User: An isoleucine on a strand lies amid the binding site on this target, a thioredoxin domain-containing protein from Enterococcus.

The target sequence is: MEKLSMVQESLSNEANNVVFISSETCSICHVDEPKVRKLAKEASIPFHHLDILHEPELAGFFEVLTVPAVLVYHDGKEIARQARFIDFTTLNELLQQLPKDSETTDYQTLFGEQ

The starting minibinder, 77 residues long, is: MLKEIFLELGDKKLAEYFEEAYFNGDNSDLKKQLKEKGITGAKAYIFFADFREELKKKLSVEEANEIHNFLVKIANQ

Computed backbone of the complex, before any changes:
């Protein structure tokens, strides 16, 4: 189990990250964690497991209301999340398609090119 | 209210396409526009991340996440 500070450093330094947020008392979380970890490993994306009971500040930092939660980060920004019932097919498709290095995508640039 | 947020962040046509998809259940024009601009797959998730942050300024986190997931789903159908 990682500390929040170590995860924040990875979010800044790695192009992609997967963050799994759970609770020790959550039985579904125990089933889902290895599935998410496997998908992240297969995509060569750093996987982080955080427990909300051990670090209550996580709920505020990640804005997580319900566990299990899977958050996907690209270039230090959250680009996807799922909570409670995880769709592993959708998650896998996203992880497999993520650019391996940093890209700059500017909302203004995309709309302004018209 | 949602239409106004789209107008502030995008052009008038995009706001109309969103309204048709979200309120009227007709996502054909929005989907076509997103595909034409190459906003598909992982790029859709990346593209709408900044929009979700703007939504959170006017909506709850839950509402912003719901709209974000809706848009990404359309982009990837």
């Amino acid at each position: 189990m990682e500390k929040l500070s170590m995860v924040q450093e990875s979010l800044s330094n790695e192009a992609n990250n997967v963050v799994f947020i759970s609770s020790e008392t959550c039985s579904i979380c125990h089933v889902d964690e290895p599935k998410v970890r496997k998908l992240a490993k297969e995509a060569s994306i750093p996987f982080h497991h955080l427990d909300i009971l051990h670090e209550p500040e996580l709920a505020g930092f990640f804005e997580v209301l319900t566990v299990p939660a899977v958050l996907v980060y690209h270039d230090g920004k959250e680009i996807a999340r799922q909570a409670r019932f995880i769709d592993f097919t959708t998650l896998n498709e996203l992880l497999q398609q993520l650019p391996k290095d940093s890209e700059t995508t500017d909302y203004q640039t995309l709309f302004g090119e018209q | 209210m949602l239409k106004e947020i789209f107008l502030e962040l995008g052009d008038k046509k995009l706001a109309e396409y969103f309204e048709e998809a979200y309120f009227n259940g007709d996502n054909s024009d929005l989907k076509k526009q997103l595909k034409e601009k190459g906003i598909t797959g992982a790029k859709a998730y990346i593209f709408f991340a900044d929009f979700r942050e703007e939504l959170k300024k006017k909506l709850s986190v839950e509402e912003a996440n719901e709209i974000h997931n809706f848009l990404v789903k359309i982009a990837n159908q």

How do they meet?

Reply: Every structure and outcome here is a model's prediction, unconfirmed by experiment. That isoleucine is the target's Ile79, covered by Tyr45, Ile46 and Ala49 from the binder's fourth helix. Along the same helix, Asp50, Arg52 and Lys56 form salt bridges with target Lys77, Glu78 and Glu63, respectively. Binder Leu9, Leu14 and Phe47 meet an aromatic patch formed by target Tyr107 and Phe111.

User: What does the first step, L14Y in the second helix, do?

Reply: It leaves the design about as likely to bind, by the model. Binder Leu14 rests against target Phe111, whereas the tyrosine finds no lasting partner, so that contact seems dispensable. The starting design stays.

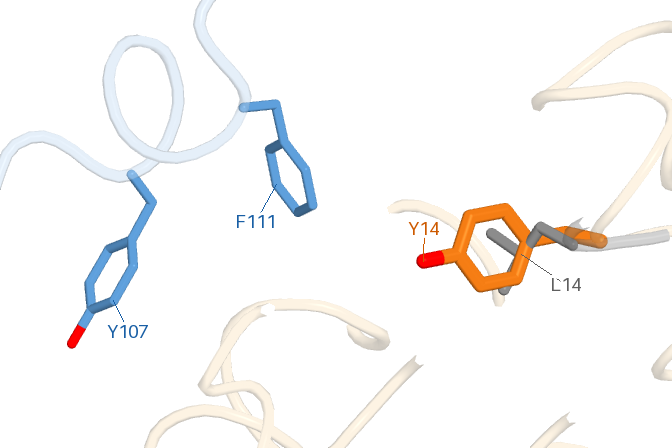
L14Y is shown beside target Tyr107 and Phe111, with the old side chain gray, the new one orange and target residues blue. Each close-up shows one of several predicted models, with close polar atoms joined by dashes; the text follows the consensus of the predictions, so the two can differ.

User: And L9F with D11A?

Reply: The predicted chance of binding hardly moves, and neither is kept. In the binder's first helix, Phe9 still leans on target Tyr107 but loses the leucine's backbone hydrogen bond to it. Binder Ala11, in the following loop, gains contact with that tyrosine, perhaps offsetting the loss.

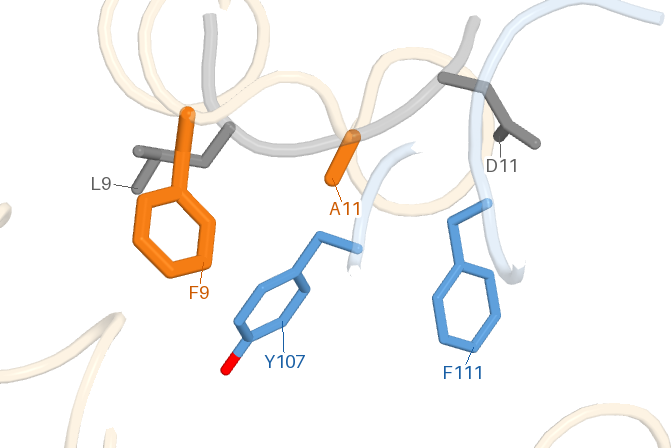
L9F and D11A appear with target Tyr107 and Phe111, the old binder laid onto the new pose.

User: What about Y45R with H68Y?

Reply: Binding is about equally likely in the model, so the start remains the best design so far. Binder Arg45 and the fifth helix's Tyr68 both hydrogen-bond to the backbone of target Ile79. However, binder Ile46 and Ala49 lose touch with Ile79, and binder Arg52 loses its salt bridge. The gains and losses may cancel.

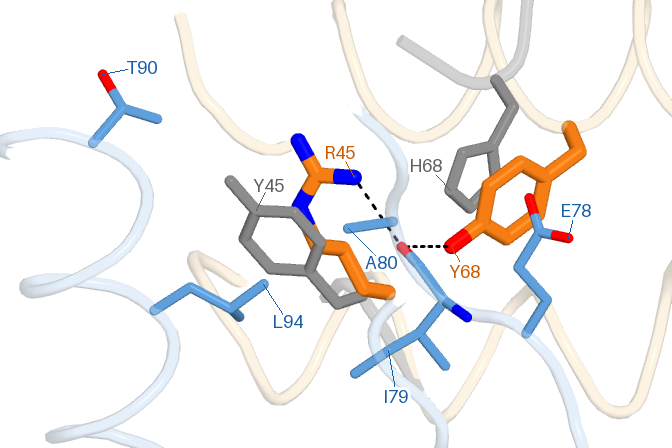
Y45R and H68Y are shown with target Ile79, Ala80 and Leu94.

User: How does K43Y fare?

Reply: The model finds it neither more nor less likely to bind. Lys43, on the binder's fourth helix, has no stable partner. The tyrosine reaches target Thr105, but that contact apparently adds little, and the substitution is set aside.

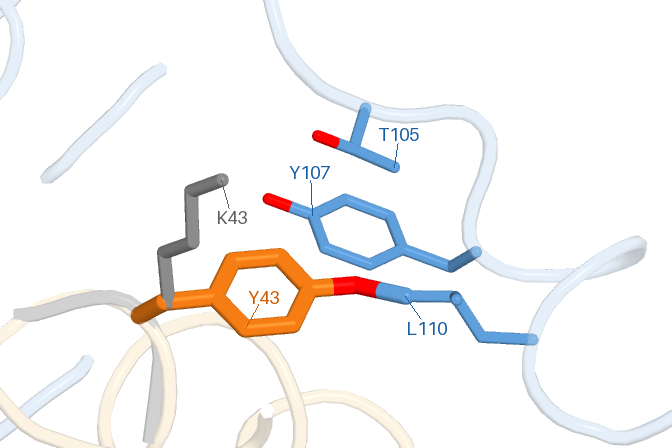
K43Y is shown with target Thr105, Tyr107 and Leu110.

User: And Y45I?

Reply: This design is far less likely to bind, by the model, and is dropped. Binder Tyr45 spans target Ile79, Ala80 and Leu94, while the variant cannot be placed reliably. A shorter, beta-branched side chain probably cannot bridge that strand and helix.

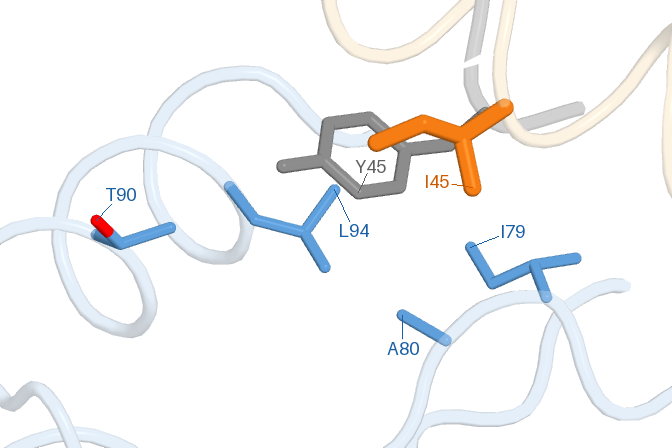
Y45I is shown with target Ile79, Ala80 and Leu94.

User: What happens with I46E, A49I and R52L together?

Reply: Predicted binding becomes far less likely, with no dependable pose, and the set is discarded. Binder Ile46 normally nestles among target His74, Ile79 and Pro99, where burying a charge could be costly. But the step also enlarges binder Ala49 and removes Arg52's pairing with target Glu78, so no single cause is isolated.

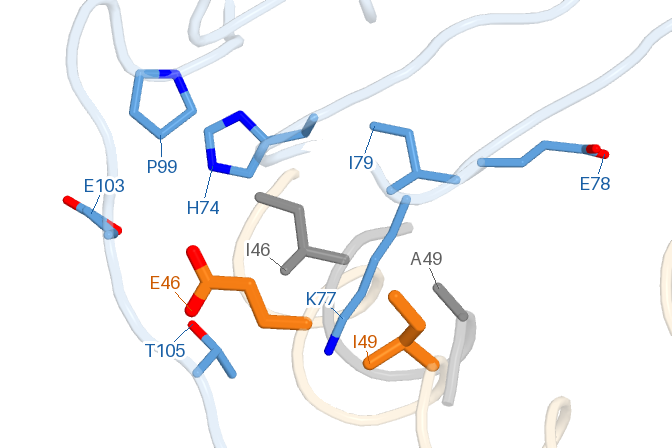
I46E and A49I appear with target His74, Ile79 and Pro99, the variant laid onto the earlier pose.

User: What about N65F with H68Y, both in the fifth helix?

Reply: The pair is less likely to bind, by the model, and is not kept. Binder Phe65 lies against target Glu78 and Arg81, where asparagine only grazes Arg81, and binder Tyr68 hydrogen-bonds to the backbone of target Ile79. Binder Arg52 loses its salt bridge, but the contacts do not clearly explain the decline.

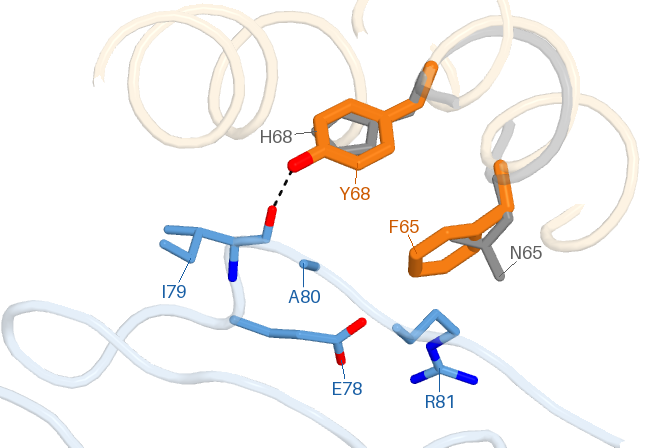
N65F and H68Y are shown with target Glu78, Ile79 and Arg81.

User: And Q33Y, K43Y and N65F?

Reply: Together they make binding more likely in the model, giving the new best design so far. Binder Tyr43 meets target Pro99, and binder Phe65 covers target Glu78, Ala80 and Arg81. Tyr33, in the binder's third helix, makes no lasting contact. Broader aromatic packing may outweigh the loss of binder Arg52's salt bridge, though no substitution earns the credit alone.

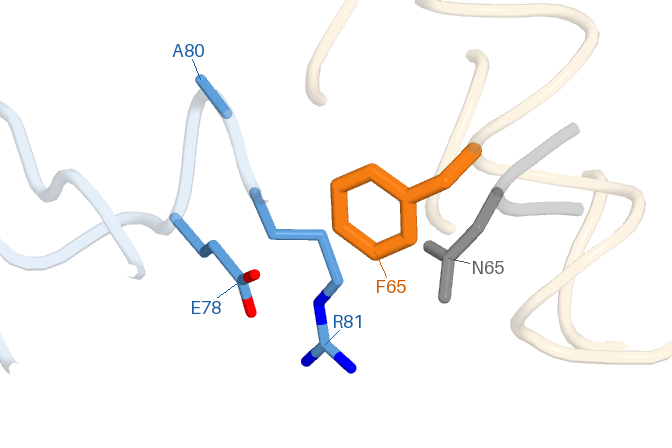
N65F is shown with target Glu78, Ala80 and Arg81.

User: What do D50K and V61E do?

Reply: By the model, they make binding less likely, so both are dropped. Binder Lys50 forfeits the aspartate's salt bridge to target Lys77. In the fifth helix, binder Glu61 puts a negative charge beside target Glu63, which the valine simply rests against. Either charge change could be responsible.

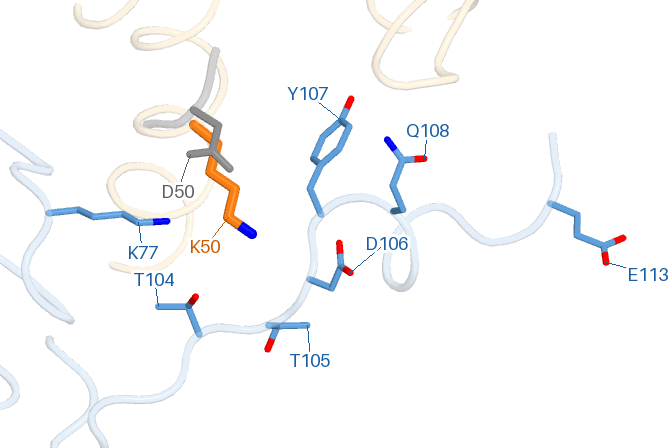
D50K is shown with target Lys77, Thr104, Thr105 and Tyr107.

User: How about L9N, I46L and F48I?

Reply: That variant is far less likely to bind, by the model, and is discarded with its pose uncertain. Of the binder residues replaced, only Ile46 steadily touches the target, at His74, Ile79 and Pro99. Its shape may matter, or losing Leu9 and Phe48 may disturb the binder's own fold.

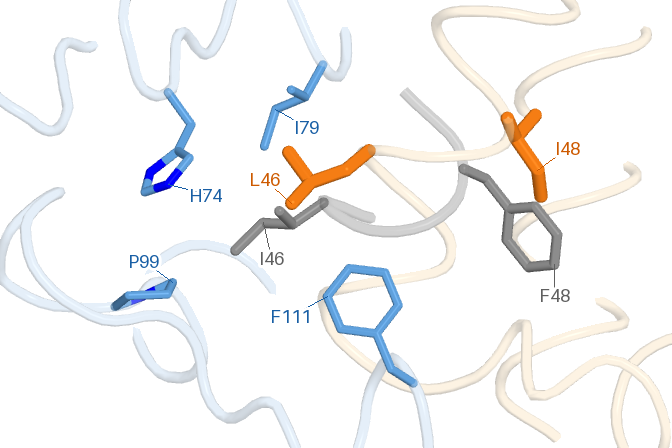
I46L and F48I are shown with target His74, Ile79 and Pro99.

User: What comes of D11R with R52L?

Reply: The model rates this design more likely to bind, and both carry forward. Binder Leu52 gives up the arginine's hydrogen bond to the backbone of target Glu78, while binder Lys56 switches its salt bridge from target Glu63 to Glu78. Binder Arg11 only brushes target Glu113, but binder Lys13 gains a backbone hydrogen bond there. The benefit may therefore be indirect.

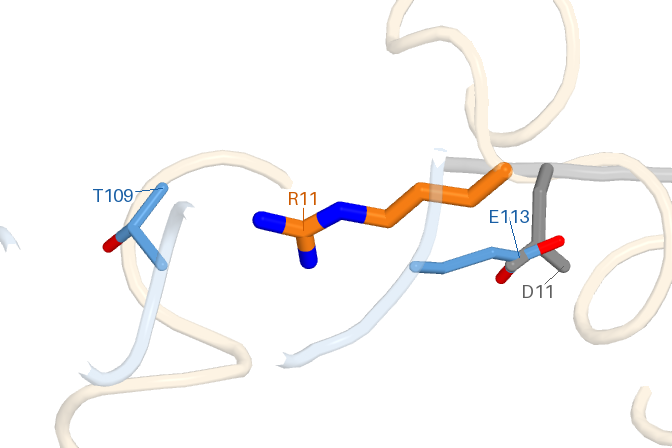
D11R appears with target Thr109 and Glu113, the old binder laid onto the new pose.

User: And I46H with D50Q?

Reply: Binding is far less likely in this prediction, and neither is kept. The pose shifts: binder His46 touches target His74, Ile79 and Tyr107, abandoning Leu98 and Pro99. Binder Gln50 meets target Phe111 instead of pairing with Lys77. A polar ring may fit the isoleucine's hydrophobic seat poorly, though the two effects cannot be separated.

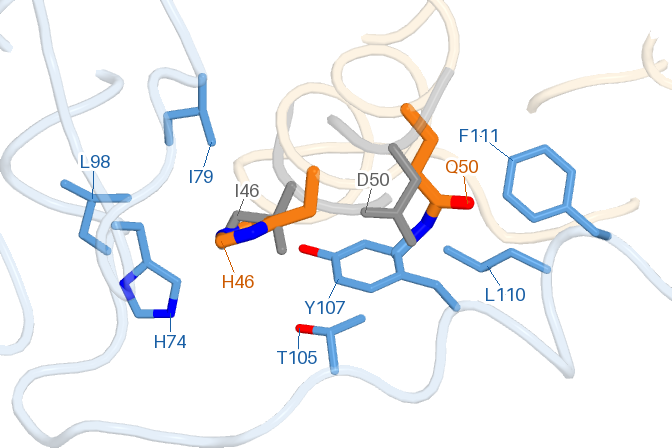
I46H and D50Q are shown with target His74, Ile79, Tyr107 and Phe111.

User: What does G41S do?

Reply: It leaves the design less likely to bind, by the model, so glycine stays. Either residue merely skims target Gln97, and the contacts offer no explanation. The loop before the binder's fourth helix may need glycine's backbone freedom.

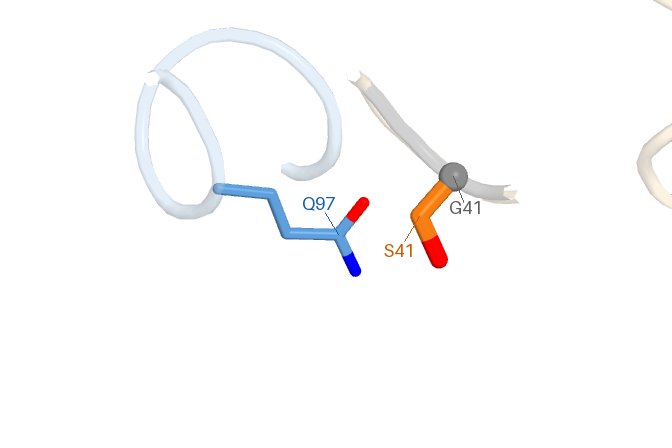
G41S is shown with target Gln97.

User: And K13E?

Reply: Predicted binding becomes more likely, making this the best design so far. Lys13, in the binder's second helix, touches and hydrogen-bonds to target Glu113, whereas the new glutamate has no regular partner. The contacts do not account for the gain.

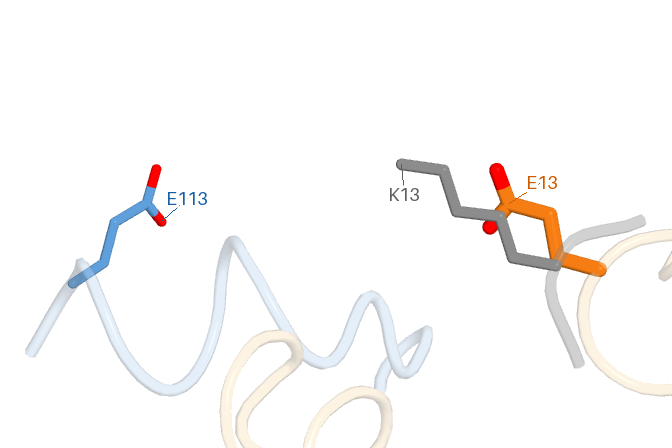
K13E is shown with target Glu113.

User: What about A42P with Y43N?

Reply: The model finds this variant far less likely to bind, and it is dropped. Binder Pro42 still touches target Gln97 and Leu98 but loses alanine's backbone hydrogen bond to Gln97, consistent with proline lacking an amide hydrogen. Binder Asn43 loses the tyrosine's contacts with target Pro99 and Tyr107. Both losses may contribute.

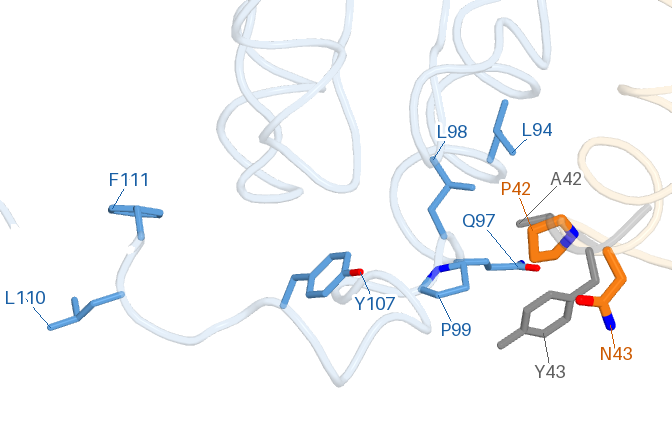
A42P and Y43N are shown with target Gln97, Leu98, Pro99 and Tyr107.

User: How do Y45R and H68Y fare on the best design so far?

Reply: Here they make binding more likely, by the model, and are kept. Binder Arg45 retains the tyrosine's contacts with target Ile79, Ala80 and Leu94 and adds a hydrogen bond to Ile79's backbone. Binder Tyr68 preserves histidine's hydrogen bond to that backbone and adds packing. Binder Asp50 loses its salt bridge, and binder Tyr43 leaves target Tyr107. The same pair is neutral on the starting design, so its value apparently depends on the intervening substitutions.

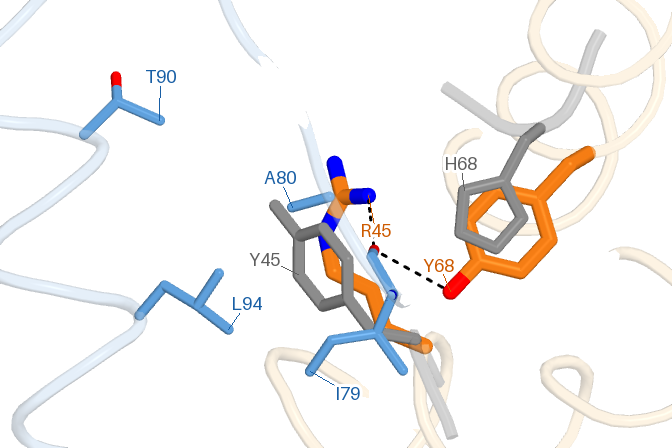
Y45R and H68Y are shown with target Ile79, Ala80 and Leu94.

User: Which design is best overall, and what does this target want?

Reply: That last design is best, and far more likely to bind than the start, by the model. It carries D11R, K13E, Q33Y, K43Y, Y45R, R52L, N65F and H68Y.

Its sequence is: MLKEIFLELGRKELAEYFEEAYFNGDNSDLKKYLKEKGITGAYARIFFADFLEELKKKLSVEEAFEIYNFLVKIANQ

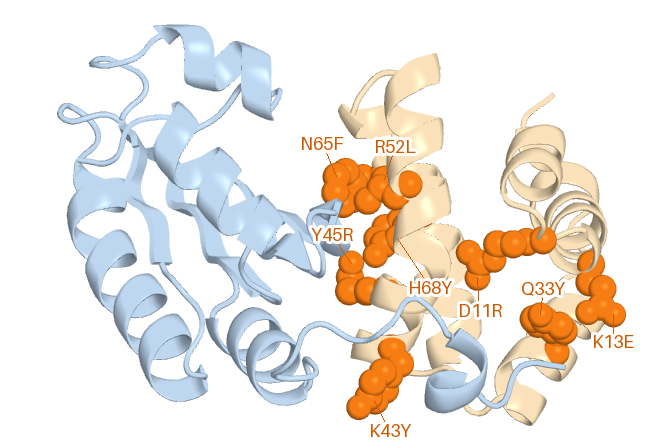
The final complex shows the target in pale blue and the binder in pale orange, with changed side chains as orange spheres.

The predictions favor an interface carried by the binder's fourth and fifth helices. Binder positions 45 and 68 suit long side chains that lie against target Ile79 and hydrogen-bond to its backbone. Isoleucine at binder position 46 fits beside target His74 and Pro99, and every step replacing it fares far worse, though always alongside other substitutions. An aromatic ring at binder position 43 covers target Pro99 and Phe111, and another at 65 covers target Glu78, Ala80 and Arg81. Binder Lys56 supplies a positive partner for target Glu78.

The predictions also favor keeping binder Gly41, and Ala42 with its backbone hydrogen bond to target Gln97. They argue against a short, branched residue at binder position 45 and, less directly, against proline at 42, a positive charge at 50 or a negative charge at 61.